# An antibody Fv against the strand and helix surface of acylphosphatase

This site on acylphosphatase from Cupriavidus necator asks a binder to handle two kinds of chemistry at once. Its strands present aliphatic side chains and a tryptophan among polar neighbours, while the adjoining helical surface is rich in glutamate and glutamine. The problem is to cover the nonpolar parts without stripping water from polar groups and leaving them unpaired.

Target sequence: MKKETWRLVAHGRVQGVGYRAACADAADDLELGGWVRNRLDGTVEVMAHGTVRQLEALQAWMEQGPPAAQVTLVEVGPGEGEFAGFEFRPTI

Starting Fv: VH: QVQLVQSGAEVKKPGASVKVSCKAFGYTFTSYAMHWVRQAPGQGLEWVGWIIPDSGTTNYAQKFQGRVTMTRDTSISTAYMELSRLRSDDTAVYYCARLNTRKQALDIWGQGTMVTVSS VL: DIQMTQSPSSVSASVGDRVTIACRASESVSRFLNWYQQRPGKAPQLLIYAADRLQSGVPSRFSGSGSGTDFTLTINSLQPEDFATYYCQQTFGETKTFGGGTKLEIK

Predicted starting complex, target first:
Amino acid sequence: MKKETWRLVAHGRVQGVGYRAACADAADDLELGGWVRNRLDGTVEVMAHGTVRQLEALQAWMEQGPPAAQVTLVEVGPGEGEFAGFEFRPTI
Amino acid sequence: QVQLVQSGAEVKKPGASVKVSCKAFGYTFTSYAMHWVRQAPGQGLEWVGWIIPDSGTTNYAQKFQGRVTMTRDTSISTAYMELSRLRSDDTAVYYCARLNTRKQALDIWGQGTMVTVSS
Amino acid sequence: DIQMTQSPSSVSASVGDRVTIACRASESVSRFLNWYQQRPGKAPQLLIYAADRLQSGVPSRFSGSGSGTDFTLTINSLQPEDFATYYCQQTFGETKTFGGGTKLEIK
């Protein structure tokens, strides 16, 4: 199975709503490697490593987010790195 | 009915500015990025940039940095593209197009606005 | 910027023919490659997204293939209404660049 790494950025009301924790749970369920963090610009940034099918499933989840989130847009683009597990990263 | 309706044709002199509008119908305006694409007569499609209507965040092609400004008015579901310091090679049809987030593709296009720049 | 190169720039074919148009990216765009059709005097219309998925309402004679850097649009059993210019576009990079276009002329 060919694997890729994507960078995904969620816009909207996505911070302070449990997004990162829920995203990490979704990524774990999909068996994706990578990380999630808040950005100072109000977005949530994800680096995810897996098959295209797994990554598309994460993207679909991110467009909804947890119940308290109001996601307007998820940007998708090239990412870097390979990751075995999924972790949190500090806000920057 | 989902559609994008653009303002009418413009004729401008070199050095002037033009502002094209794009009004969205039939969908939630703030849930999709709006792209702008131009096409000079007889030429191909050229991406100008996008705006996220909810936040107002923009991204412009390097060629247009410093001359293009994209804005929106969410109360009337309208996006705008303003191009300044016009020159004859800015003559083109300017399209707005909605990015469908799931498809990552421009699935709805405006009818186009012809902008003619002549001395 | 990711550059997109289309070939051929034009093609002449007969009704009923099979036509293939190529699109090459200067670096990987994953599956984020779209095809648009533009009939003379009209706005472009989405044909294919995510390399190989048909947009709603597009006839099944259109198909797409490829991933990464090399992509193909195929039209089986060419019809008179397929006379148009076709553009590929990548939406993976920060800029969303188009190929130069392929003009399809029916003989």

The structures here are predicted, and every effect on binding is a model's judgement of the interface, with nothing measured. Binder residues carry H: for the heavy chain or L: for the light chain, and target residues have no prefix. Numbering runs sequentially along each chain.

## The CDR-L1 and CDR-H2 flanks

The first mutant, L:S30W, is a poorer predicted binder than the start. The serine hydrogen-bonds to Glu4, whereas the indole lies against Glu4, Trp6 and Val52. The heavy chain picks up contacts, but neighbouring L:Arg31 loses its salt bridge to Glu56. The added surface apparently does not repay the lost polar pairing.

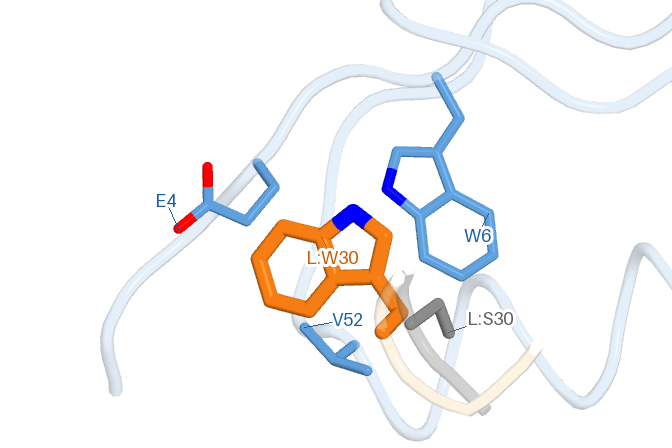
L:S30W beside Glu4, Trp6 and Val52, with the old binder laid onto the new pose, the old side chain gray, the new one orange and target residues blue. These views use one predicted model apiece and draw its polar contacts as dashes; the description keeps to bonds found in a majority of the models.

H:D54L leaves predicted binding about where it was, so the start remains the running best. This CDR-H2 aspartate only grazes Gly12 and Thr72. Leucine settles against both, along with Arg13 and Gln70, and H:Ala33 and H:Leu99 close in on Leu73. The leucine's own surroundings are mostly polar, which may be why covering them earns so little.

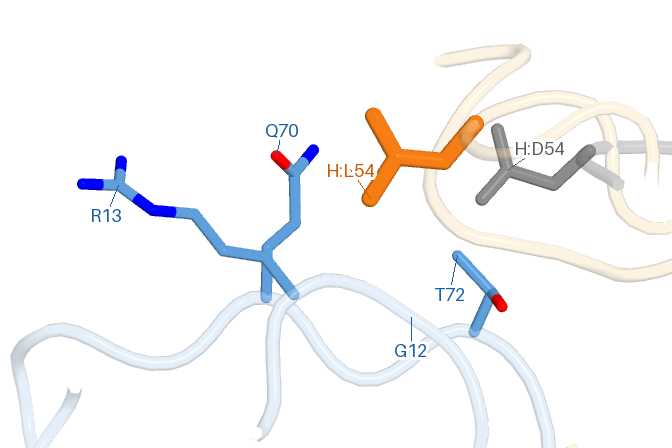
H:D54L with target residues Gly12, Arg13, Gln70 and Thr72.

## The nonpolar patches and the helix beside them

H:L99F gives a predicted gain and becomes the running best. Leucine at this CDR-H3 position has no consistent contact with the target, while phenylalanine reaches Leu73. Since H:Ile52 already touches that residue, the longer, flat side chain probably helps enclose a nonpolar group that was only partly covered.

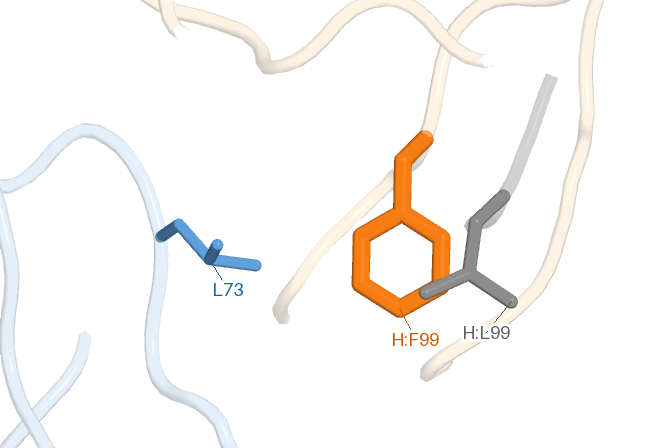
H:L99F with target residue Leu73.

With L:F32H the predicted effect is negative. Both rings rest against Trp6 and Val76, and L:Ser30 even gains contact with Trp6, so no missing partner explains the result. Histidine is smaller and more polar than phenylalanine, and its ring nitrogens are presumably costly to bury on this hydrophobic patch.

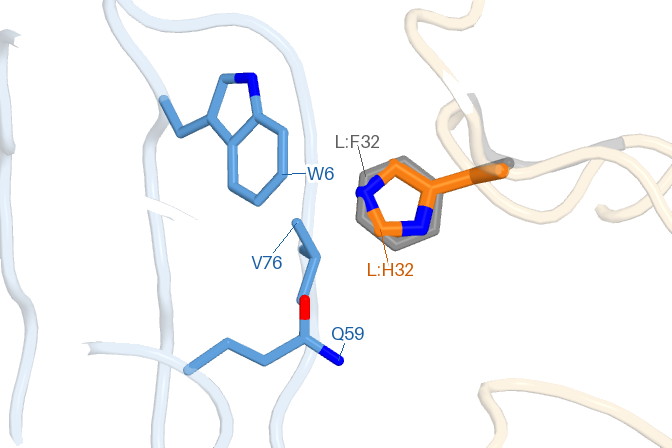
L:F32H with Trp6, Gln59 and Val76 of the target.

H:R102S makes no appreciable difference to the prediction and is not kept. In the running best, this CDR-H3 arginine lies along Glu63, and serine only brushes Gln59 and Glu63. An arginine beside a glutamate looks important, but this one seems to contribute little on balance.

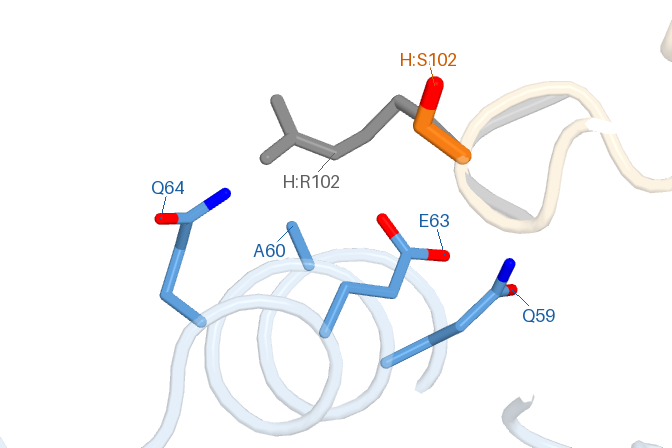
H:R102S alongside Gln59, Ala60, Glu63 and Gln64.

L:S30I is neutral for predicted binding, and the serine stays. Isoleucine gives up the Glu4 hydrogen bond for nonpolar contact with Trp6 and Val52. As with tryptophan, the salt bridge from L:Arg31 to Glu56 goes, so that loss alone cannot decide the outcome. Here it may be offset by the smaller hydrophobe's fit, or by a new hydrogen bond from H:Thr101 to Glu63.

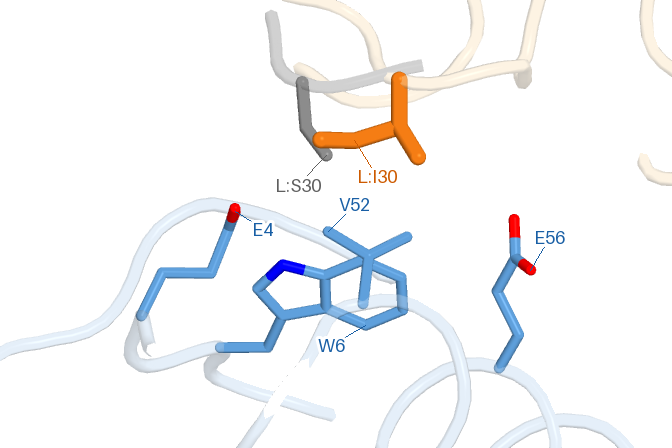
L:S30I among Glu4, Trp6, Val52 and Glu56.

L:T91V is a slightly better predicted binder and is carried forward with H:L99F. Threonine and valine both sit at the limit of contact with Val76, and elsewhere H:Thr101 loses some packing against Val74. The contacts do not explain the gain. Replacing a hydroxyl with a methyl may simply suit the local environment of CDR-L3.

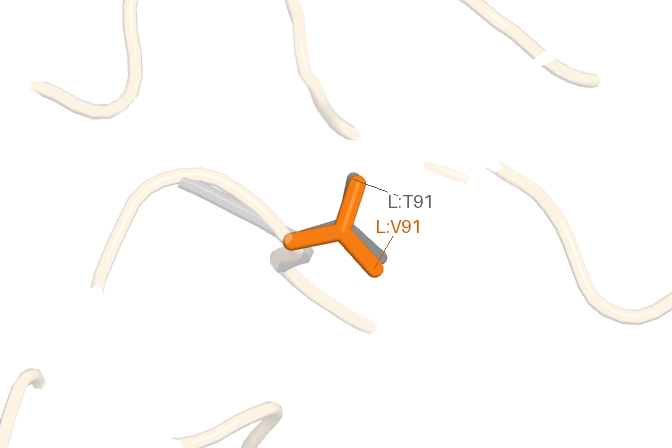
L:T91V, with no target residue near enough to be drawn.

## Along the strand from Thr72 to Pro78

H:T101F brings a predicted loss. The threonine fits against Glu63 and Leu73 and hydrogen-bonds to the backbone of Val74. Phenylalanine touches more, spanning Glu63 and Val71 through Val74, but that bond disappears. H:Trp50 also comes away from Leu73 and Glu75, and H:Ile52 from Thr72. Despite new contacts from H:Gln104 and L:Arg31, the ring seems to disturb the seating of CDR-H2.

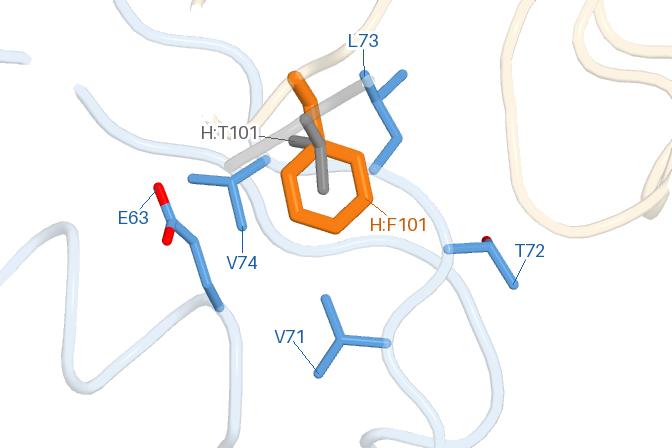
H:T101F with Glu63, Val71, Thr72, Leu73 and Val74.

For H:I52L the predicted effect is positive, and the change joins the running best. Leucine keeps the isoleucine's contacts with His11 and Leu73 and drops the one with Thr72. Across the interface, L:Gly93 gains a main-chain hydrogen bond with the backbone of Val76. Moving the side-chain branch outward may let the whole Fv sit more comfortably along the strand.

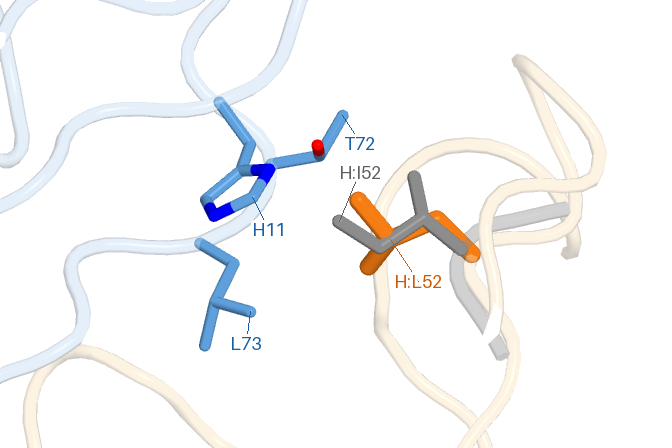
H:I52L beside His11, Thr72 and Leu73.

H:T101N is a poorer predicted binder. Asparagine retains the bond to the Val74 backbone and the contacts with Glu63 and Leu73, but lacks the hydrogen bond that threonine now makes to Glu63. A new salt bridge from H:Arg102 to Glu63 does not make up for it. Taken with the phenylalanine mutant, this suggests a niche suited to threonine's compact pairing of hydroxyl and methyl.

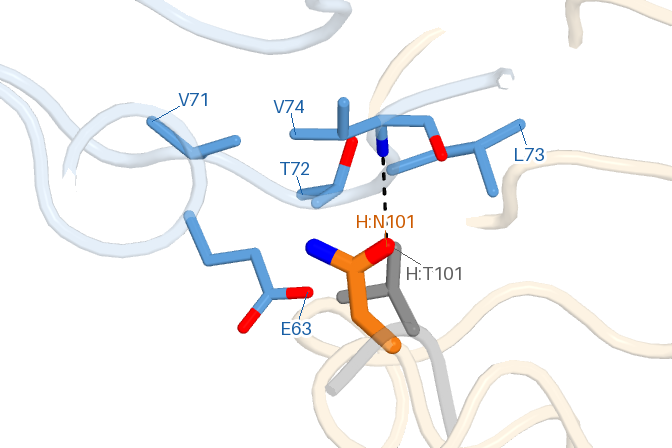
H:T101N with Glu63 and the stretch from Val71 to Val74.

L:G93S is probably a predicted loss, though the call is uncertain. The glycine's backbone bond to Val76 disappears, and serine finds no lasting contact in its place. L:Glu94 also comes close to Glu75, bringing like charges together. Glycine may permit a CDR-L3 conformation that is harder to hold once a side chain is present.

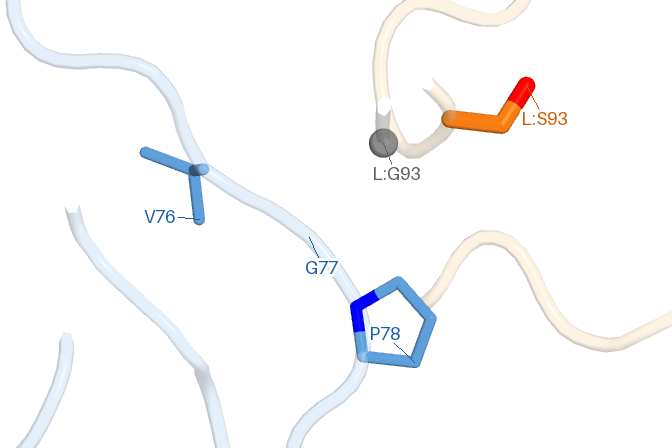
L:G93S next to Val76, Gly77 and Pro78.

L:G93W comes out level with the running best in predicted binding and is not adopted. Again the Val76 bond is lost and L:Glu94 approaches Glu75, while L:Phe32 parts from Gln59. The indole, however, lies against Pro78. Aromatic rings pair well with proline, and that contact plausibly compensates.

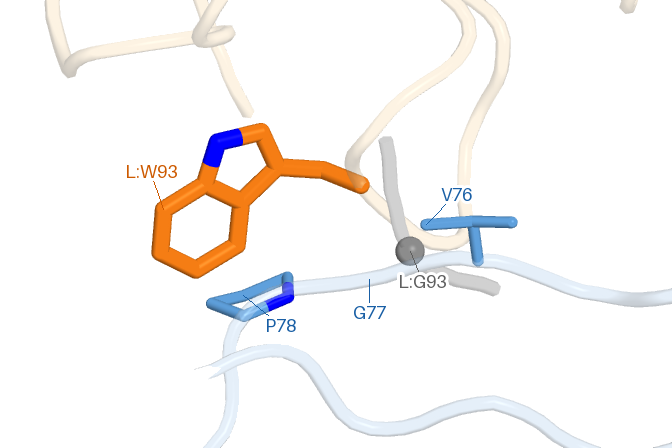
L:G93W with target residues Val76, Gly77 and Pro78.

## CDR-H1 and CDR-L3 at opposite ends of the strand

H:A33H produces a large predicted loss. Alanine only skims Thr72, whereas histidine moves onto Leu73, and both H:Trp50 and H:Leu52 lose their contact with that residue. The hydrogen bond from H:Thr101 to Glu63 also goes, and L:Glu94 gains a salt bridge to Arg7 while nearing Glu75. The alanine's value is probably the room it leaves for its neighbours.

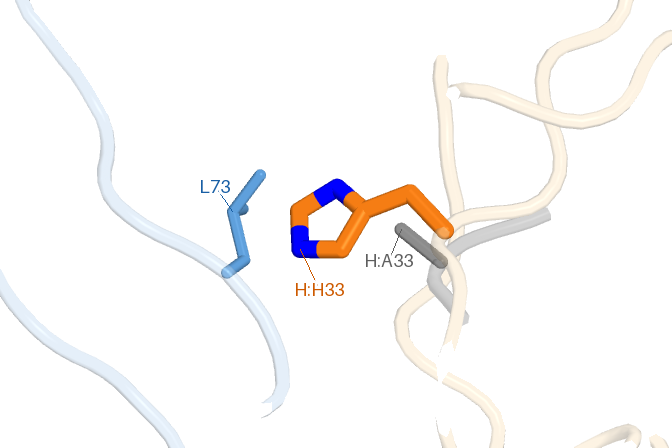
H:A33H beside target residue Leu73.

Predicted binding is essentially unchanged by H:S31Q, which is left behind. Serine and glutamine alike make only glancing contact with Thr72, and the loss of contact between L:Phe32 and Gln59 has no evident cost. The longer side chain finds no new partner, as expected of a position at the rim.

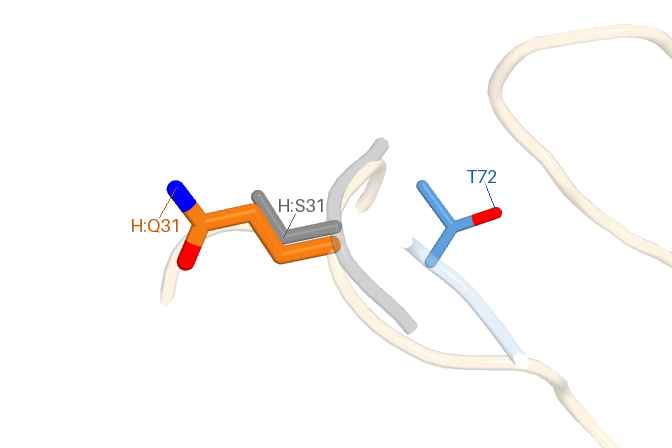
H:S31Q with target residue Thr72.

The predicted effect of L:F92W is negative. Phenylalanine nestles against Trp6, Val76, Gly77 and Pro78, and tryptophan meets exactly the same residues, so the contacts give no reason for the difference. One possibility is that the larger indole, with its polar NH, matches the shape and chemistry of this patch less closely.

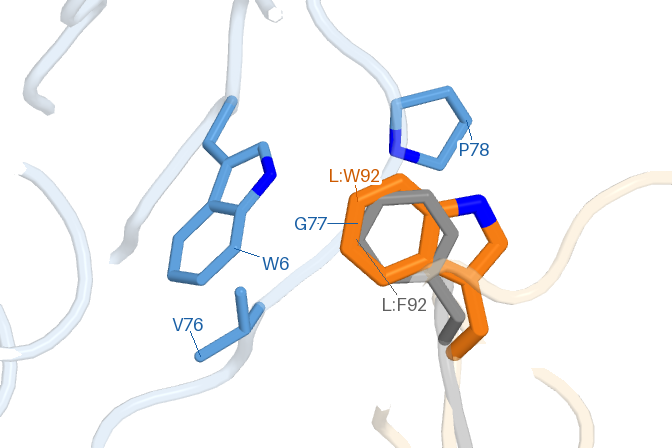
L:F92W among Trp6, Val76, Gly77 and Pro78.

H:T30R yields neither a predicted gain nor a loss, and the threonine stays. It scarcely reaches Thr72, while arginine brings its positive charge close to Arg13. H:Asp54 forms a salt bridge with Arg13, which may balance the repulsion. At Glu63, a hydrogen bond from H:Thr101 gives way to one from the backbone of H:Arg102.

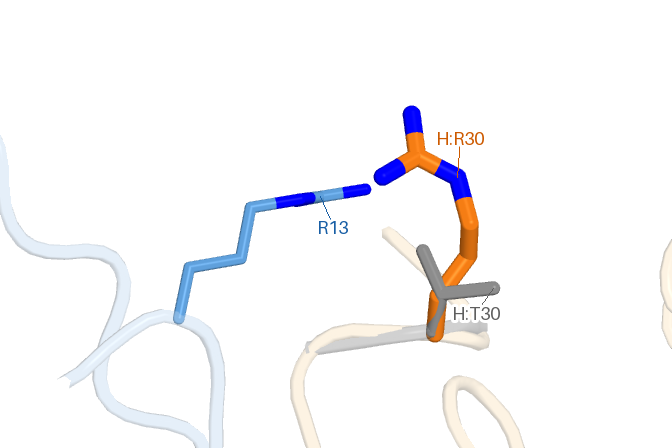
H:T30R with target residue Arg13.

L:G93I is a slightly poorer predicted binder. Like tryptophan, isoleucine exchanges the backbone bond to Val76 for contact with Pro78. Every replacement tried for this glycine loses that bond, and a branched aliphatic group seems to recover a little less at the proline than a broad ring does.

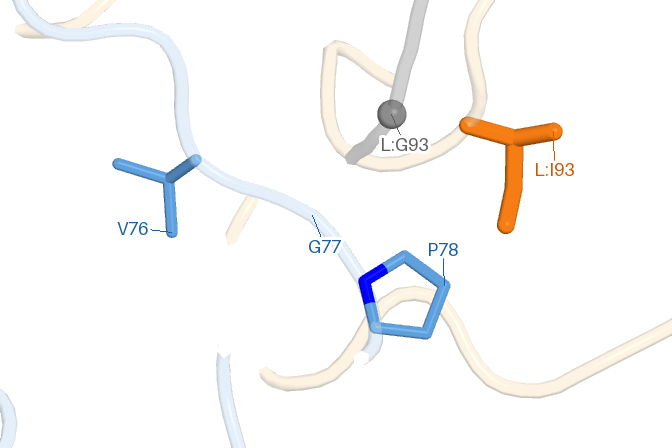
L:G93I alongside Val76, Gly77 and Pro78.

With L:F92V the predicted loss is large. Where phenylalanine covers Trp6 and Val76 through Pro78, the valine mutant cannot be placed reliably on the target, so its contacts should not be interpreted. Valine is presumably too short to span the patch.

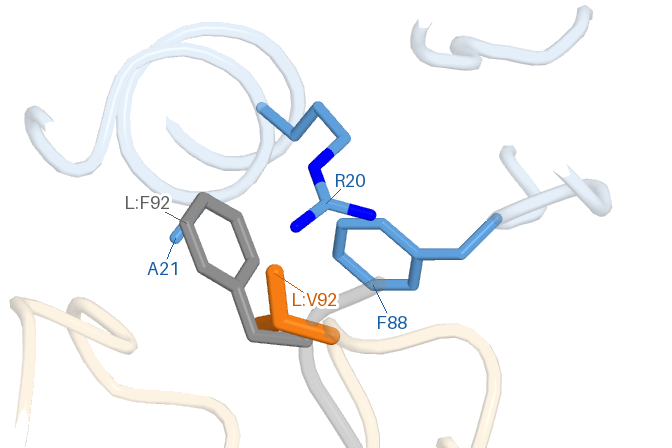
L:F92V with the old binder laid onto the new pose, and target residues Arg20, Ala21 and Phe88 drawn.

L:F92I is a far poorer predicted binder. The phenylalanine's seat between Trp6 and Pro78 again gives way to a complex with no trustworthy orientation. Isoleucine is larger than valine and strongly hydrophobic, so hydrophobicity alone appears insufficient, and the reach and flatness of the phenyl ring probably matter.

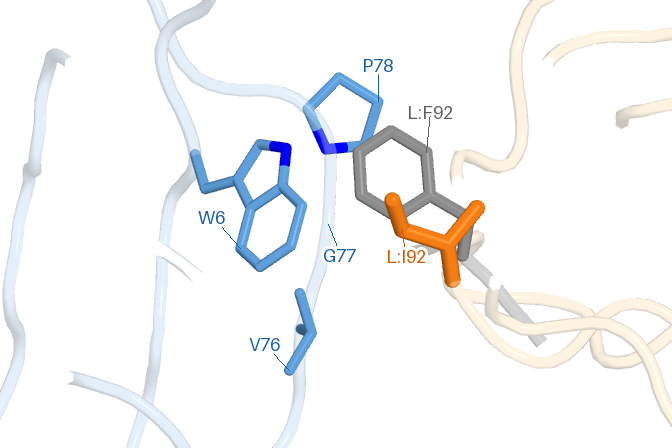
L:F92I with Trp6, Val76, Gly77 and Pro78 of the target.

## The interface as a whole

The best design overall is H:I52L + H:L99F + L:T91V, a far better predicted binder than the start, with a confidently modelled interface.

Its sequence: VH: QVQLVQSGAEVKKPGASVKVSCKAFGYTFTSYAMHWVRQAPGQGLEWVGWILPDSGTTNYAQKFQGRVTMTRDTSISTAYMELSRLRSDDTAVYYCARFNTRKQALDIWGQGTMVTVSS VL: DIQMTQSPSSVSASVGDRVTIACRASESVSRFLNWYQQRPGKAPQLLIYAADRLQSGVPSRFSGSGSGTDFTLTINSLQPEDFATYYCQQVFGETKTFGGGTKLEIK

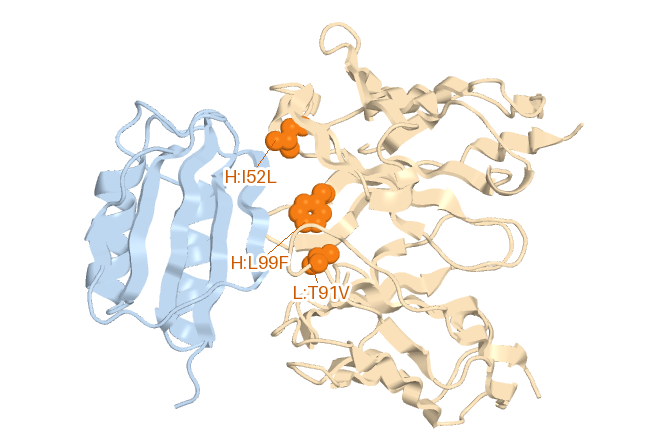
The whole final complex, with the target pale blue, the binder pale orange and the side chains that differ from the start as orange spheres.

The predictions favor closely fitted cover for two nonpolar patches. Around Leu73, that means phenylalanine at H:99 and leucine at H:52 alongside H:Trp50, with a small H:Ala33 leaving them space. Around Trp6 and Val76, it means phenylalanine at both L:32 and L:92, the latter preferred over larger and smaller hydrophobes alike. Valine at L:91 adds a slight predicted benefit.

Among the polar contacts, the predictions favor threonine at H:101, bonding to Glu63 and the Val74 backbone, and glycine at L:93, pairing with the Val76 backbone, although tryptophan there does about as well. L:Ser30 and L:Arg31 meet Glu4 and Glu56, and H:Gln104 bonds to Glu63 and the Val74 backbone, but no mutant tests the arginine or glutamine directly. H:30, H:31, H:54 and H:102 tolerate the changes tried without benefiting.

The changes to avoid, on these predictions, are added bulk at H:33 or H:101, tryptophan at L:30, a polar ring at L:32 and, especially, a branched aliphatic residue at L:92. Touching more of the target is a poor guide here. The modelled gains come from modest nonpolar changes that preserve the existing hydrogen bonds and aromatic contacts.